Student: The target is a phosphoribulokinase/uridine kinase domain-containing protein from Phycisphaerae, with this sequence: MPTPLVIGITGPVGVGKSTLARELSPCVLSTDNYLPDYADVPESERDDPRHADFTTLLQNIADLRAGNPTEAPIWSFHTHRRESITRLHPHPTIVIEGIHALHQTLRTIIDIRVFVEAPACIRWDRWAHLERTGVRGWGVEKAKVFFNNVAEPTFQRWENEYRTAAHVIVRND

The starting design is a 65-residue minibinder: NDDEEIEKEIKSLEKIIKRLDKRIEILEELLKKSGGDEEIKAQIKHAKKVRRFVKRLKKEAKKQL

Tutor: All the structures and binding effects we discuss are computed predictions, not experimental measurements.

Student: The first step is I16K, in the binder's first helix. What does it do?

Tutor: It is predicted to destabilize the complex strongly. Ile16 rests against the target's Leu5, Asp111 and Ile112. Lysine keeps the last two but loses Leu5. Even with an aspartate nearby, a flexible, charged side chain probably suits this largely hydrophobic spot poorly.

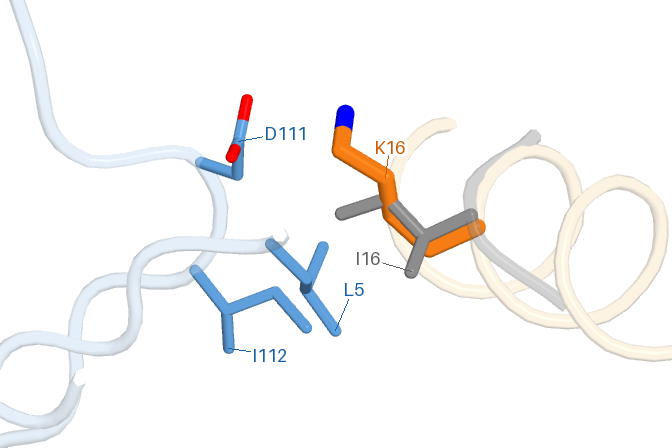
I16K beside target Leu5, Asp111 and Ile112, with the old side chain in gray, the new one in orange and target residues in blue. The close-ups each come from a single predicted structure, whose polar contacts are dashed; only those that persist from model to model count as bonds in the text.

Student: What about V50A, in the second helix?

Tutor: That change is predicted to be highly deleterious. Val50 lightly brushes target Leu5, Ile7, Leu24 and Thr93, while alanine reaches only Leu24 and Thr93. The binder's Arg23 also moves from target Pro2 to Pro92 and Thr93, and its Lys49 loses a backbone hydrogen bond to target Glu23. Valine may fill space that keeps the helices seated.

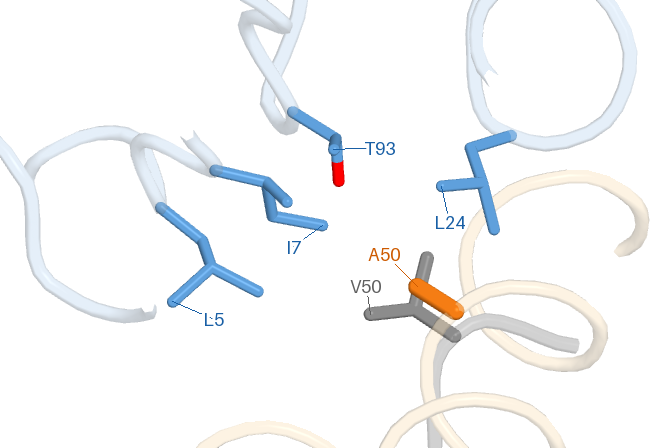
V50A with target Leu5, Ile7, Leu24 and Thr93.

Student: And N1K, at the binder's amino terminus?

Tutor: N1K is predicted to stabilize the complex. Asn1 has no lasting contact with the target, whereas lysine lies against target Thr164 and hydrogen-bonds to the backbone of Ala166. Its length and terminal amine plausibly let it reach a carbonyl just past the end of a target helix. This design becomes the parent.

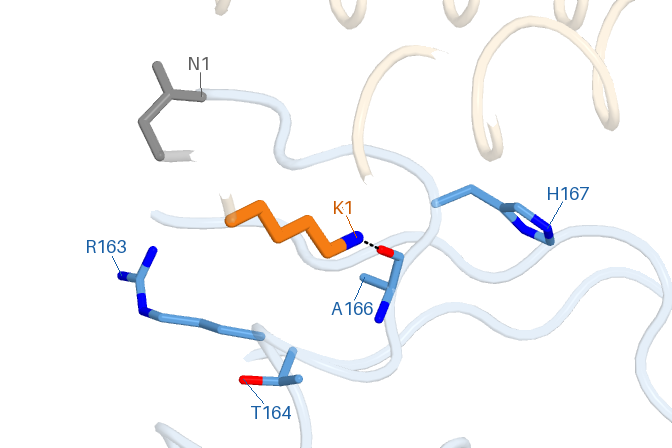
N1K with target Arg163, Thr164, Ala166 and His167.

Student: How does L13K fare on that parent?

Tutor: It is predicted to be severely deleterious. Leu13, in the first helix, leans on target His167. With lysine there, the binder cannot be placed reliably, so there are no new contacts to interpret. A charge may be hard to accommodate where leucine offers a nonpolar surface.

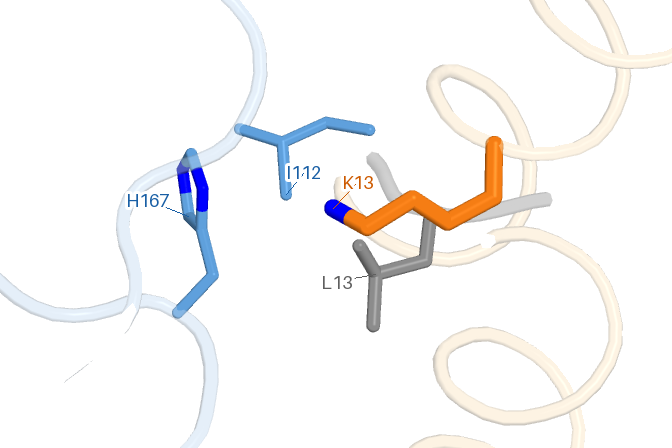
L13K with target Ile112 and His167.

Student: What happens with R23N, farther along that helix?

Tutor: The prediction is neutral, and the parent keeps arginine. Both side chains touch target Pro2, so arginine's charge and length seem unnecessary for this contact.

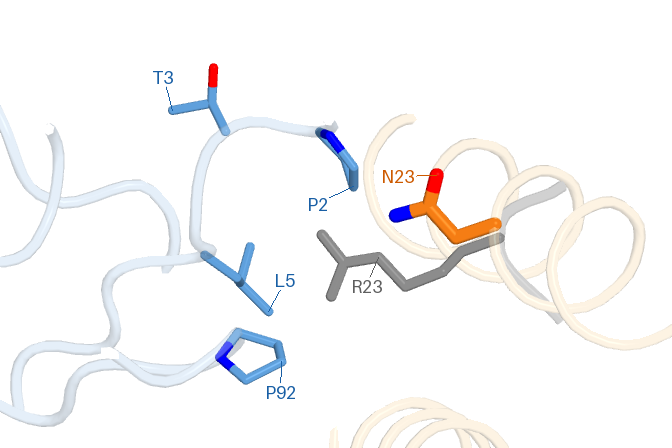
R23N with target Pro2, Thr3, Leu5 and Pro92.

Student: Back at position 16, what does I16L do?

Tutor: It is predicted to destabilize the complex greatly. Leucine still meets target Leu5 and Ile112, but not Asp111. Elsewhere, binder His46 gains target Ser25, while binder Leu13, Arg19 and Val54 lose contacts with His167, the Pro4 backbone and Ile112, respectively. Leucine branches farther from the backbone than isoleucine does, and that shape may shift the binder.

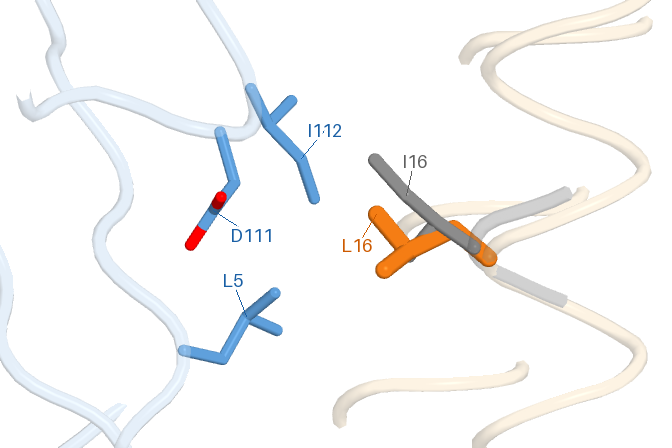
I16L with target Leu5, Asp111 and Ile112.

Student: What is the outcome of F53K, in the second helix?

Tutor: A large destabilization of the complex is predicted. Phe53 nestles against target Ile7, Leu20 and Leu24, a hydrophobic patch formed by a strand and a helix. The lysine variant has no dependable modelled placement. Losing the ring and putting a charge among those side chains would probably both be costly.

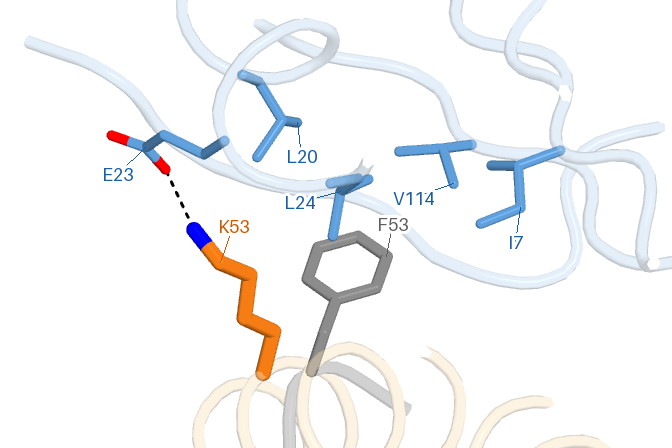
F53K with target Ile7, Leu20, Glu23, Leu24 and Val114.

Student: And F53I?

Tutor: This is also predicted to be strongly deleterious. Of the ring's partners, isoleucine retains only Leu24. Binder Leu57 loses target Val114, and binder Ile16 loses Asp111. Being hydrophobic is apparently not enough here, as the patch seems to need a larger, flatter side chain.

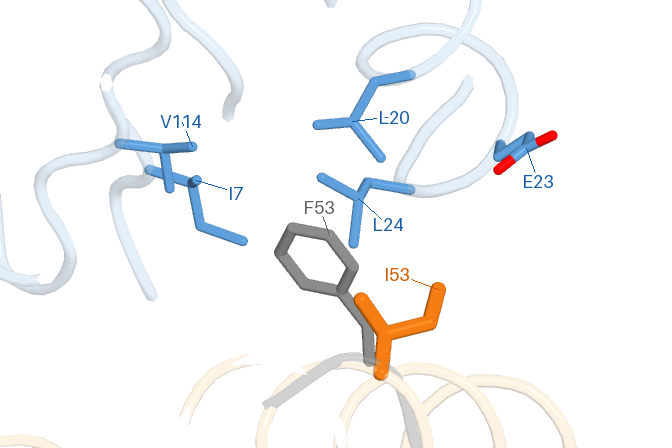
F53I with target Ile7, Leu20, Glu23, Leu24 and Val114.

Student: What does R19K do in the first helix?

Tutor: It is predicted to leave the complex about as stable as before, so arginine stays. Arg19 hydrogen-bonds to the backbone of target Thr3 and Pro4, while lysine makes no persistent contact. Those bonds may contribute little overall, perhaps because water can replace them.

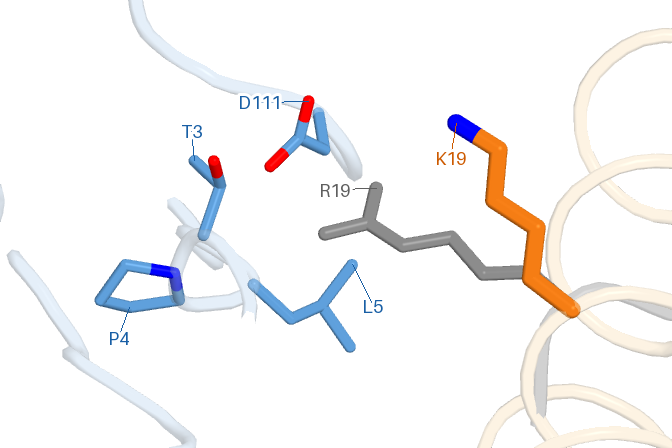
R19K with target Thr3, Pro4, Leu5 and Asp111.

Student: How about I16V?

Tutor: Valine is predicted to be neutral and is not carried forward. It keeps target Leu5 and Ile112 and gives up Asp111. Binder Ser12 and Leu20 gain contacts with target His167 and Leu5, respectively, while binder Arg19, Phe53 and Leu57 lose the Pro4 backbone, Ile7 and Val114. Leucine has the same direct partners as valine, so those cannot explain the difference. My inference is that this position prefers a nonpolar side chain branched at the beta carbon, as isoleucine and valine are.

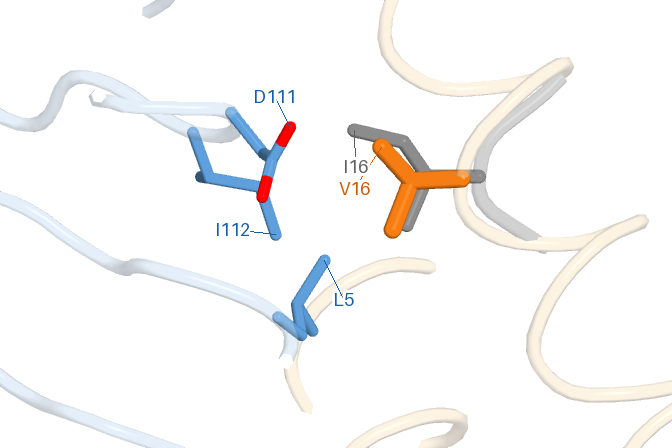
I16V with target Leu5, Asp111 and Ile112.

Student: What comes of E9F, earlier in the first helix?

Tutor: It is predicted to be neutral too, leaving the parent unchanged. Glu9 forms a salt bridge with target Arg113 and both touches and hydrogen-bonds to His167. Phenylalanine trades the polar bonds for packing against Ile112 and His167. Binder Arg23 gains target Pro92, and His46 gains Ser25 and Pro26, but binder Lys1, Leu13 and Ile16 lose their packing with Thr164, His167 and Asp111. The gains and losses may cancel.

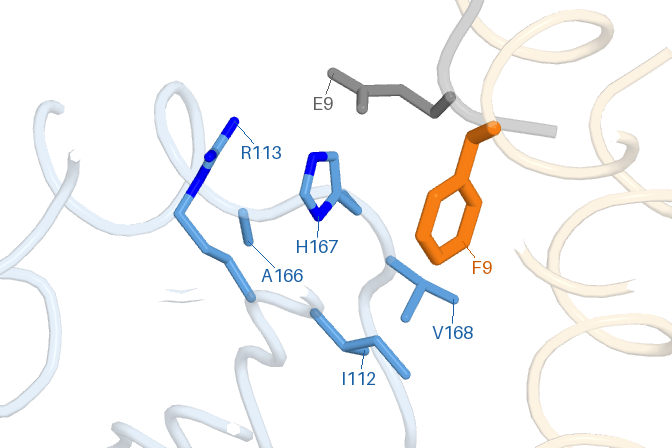
E9F with target Ile112, Arg113, Ala166, His167 and Val168.

Student: Returning to the terminus, what does K1S do?

Tutor: It is predicted to destabilize the complex. Lysine's contact with target Thr164 and its hydrogen bond to the Ala166 backbone both vanish, and serine forms nothing lasting in their place. It can hydrogen-bond, but is probably too short to do so here.

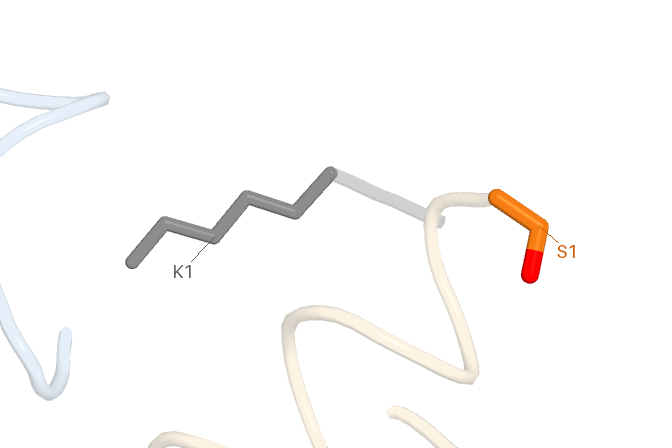
K1S, with the old binder laid onto the new pose and no target residue close enough to be drawn.

Student: And K1P?

Tutor: Proline is predicted to be deleterious. It likewise fails to hold on to target Thr164 or Ala166. Its compact ring offers neither lysine's reach nor a side-chain hydrogen-bond donor, which may account for the loss.

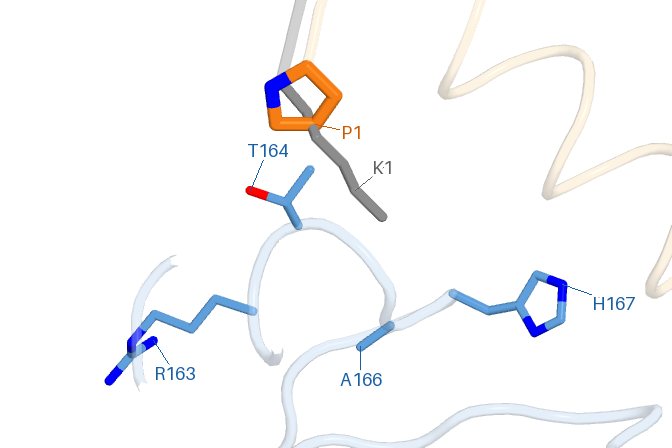
K1P with target Arg163, Thr164, Ala166 and His167.

Student: What is the result of R23L?

Tutor: The change is predicted to destabilize the complex sharply. Leucine only grazes target Pro2, and binder Arg19 loses its hydrogen bonds to the Thr3 and Pro4 backbone. Yet R19K gives up those bonds at no evident cost, so the contacts don't explain the size of the effect. Since asparagine is tolerated, position 23 may prefer a polar residue.

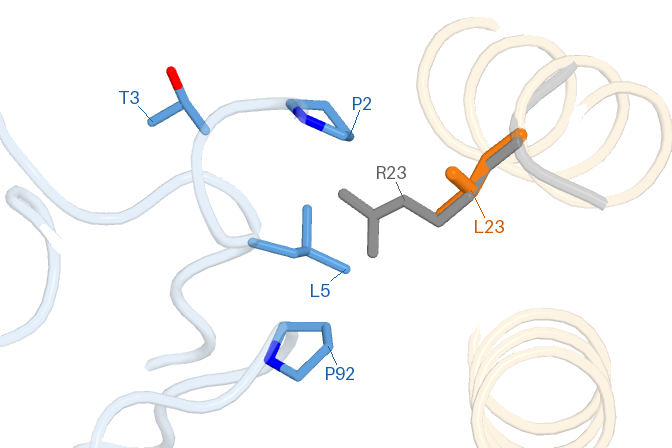
R23L with target Pro2, Thr3, Leu5 and Pro92.

Student: How does F53Y compare with the parent?

Tutor: It is predicted to be neutral, and phenylalanine remains. Tyrosine keeps target Leu20 and Leu24, though not Ile7. Binder Glu60 picks up target Val170, and Ile16 lets go of Asp111. Set beside lysine and isoleucine, this suggests that the aromatic ring is what matters.

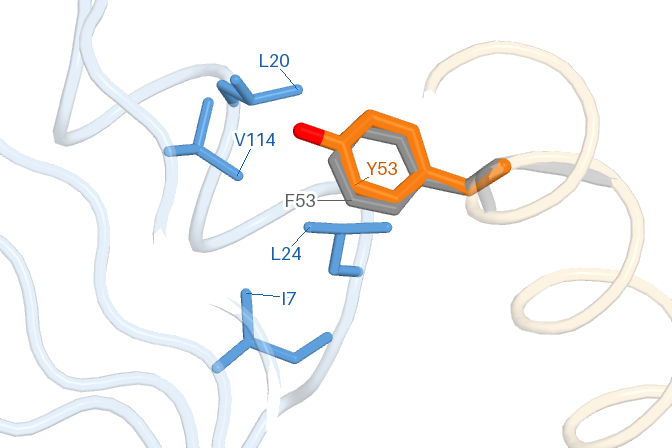
F53Y with target Ile7, Leu20, Leu24 and Val114.

Student: What about K1M?

Tutor: Methionine is predicted to be deleterious. It only skims target Arg163, Thr164 and Ala166, and the backbone hydrogen bond is gone, although binder His46 gains packing against target Thr93. Methionine has much of lysine's length without its amine, so position 1 appears to need both reach and a donor.

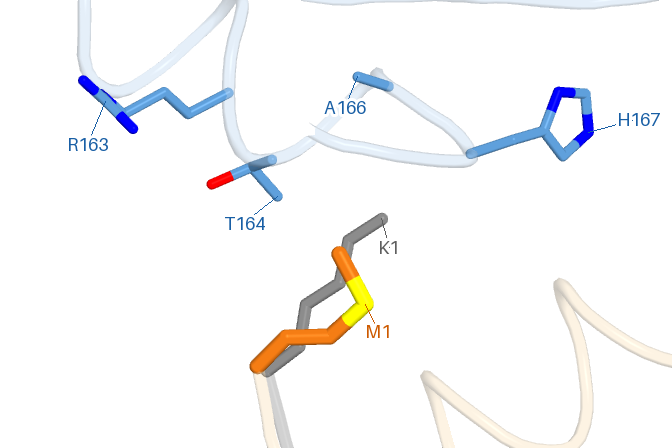
K1M with target Arg163, Thr164, Ala166 and His167.

Student: What does E5S do, near the start of the first helix?

Tutor: A neutral effect is predicted, and the change is not kept. Neither glutamate nor serine engages the target consistently, so there is probably little to gain or lose.

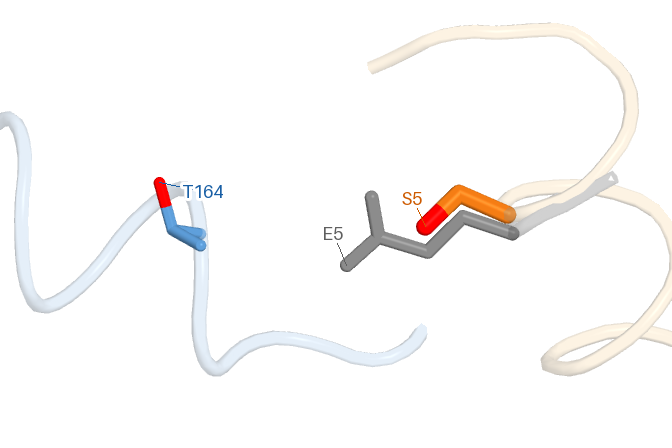
E5S with target Thr164.

Student: And E9N?

Tutor: E9N is predicted to be beneficial. Asparagine gives up the salt bridge with target Arg113, stays against His167 and hydrogen-bonds to that residue's backbone. Binder Lys1 gains a bond to the target's Arg163 backbone, while Ile16 loses Asp111. The short, neutral amide may let this end of the helix settle more closely. With phenylalanine also tolerated, the salt bridge looks dispensable. This design becomes the parent.

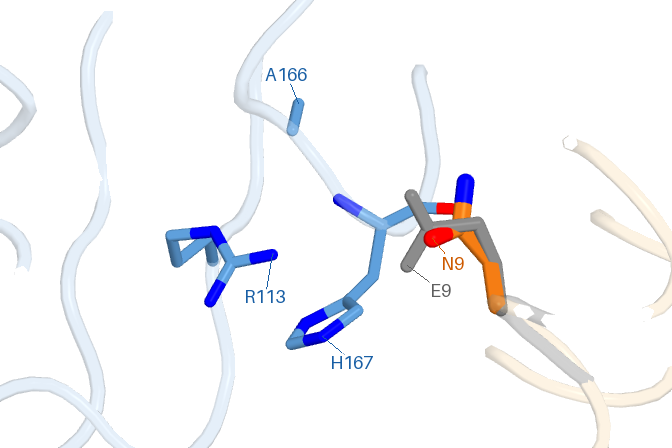
E9N with target Arg113, Ala166 and His167.

Student: Which design is best overall?

Tutor: The one carrying N1K/E9N, which is predicted to form a much more stable complex than the starting design, with a confidently modelled interface. Its sequence is: KDDEEIEKNIKSLEKIIKRLDKRIEILEELLKKSGGDEEIKAQIKHAKKVRRFVKRLKKEAKKQL

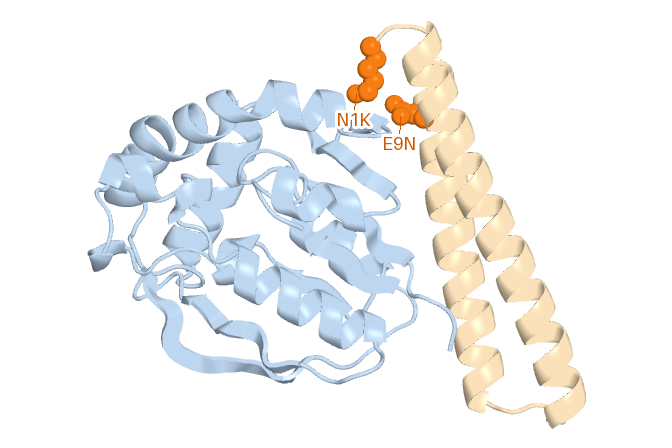
The whole final complex, with the target in pale blue, the binder in pale orange and the side chains that differ from the start as orange spheres.

Student: So what does this target want from a binder?

Tutor: The predictions favor a closely fitted hydrophobic center. That means an aromatic ring at binder position 53 against target Leu20 and Leu24, and isoleucine or valine at 16 against Leu5 and Ile112. They also favor keeping the binder's Val50 and Leu13. Binder Val54, Leu57, Glu60 and Ala61 extend the interface across target Ile112, Val114 and Val168, while binder His46 and Lys49 hydrogen-bond to target Thr93 and Glu23, though no step tests these positions.

At the edge, the predictions favor hydrogen bonds to the target's backbone, from lysine at binder position 1 to Arg163 and Ala166, and from asparagine at 9 to His167. Positions 5 and 19 tolerate the polar replacements tried, as does 23. The changes they disfavor are lysine at 13, 16 or 53, leucine at 16 or 23, isoleucine at 53, alanine at 50, and a residue at position 1 that is short or lacks a side-chain donor.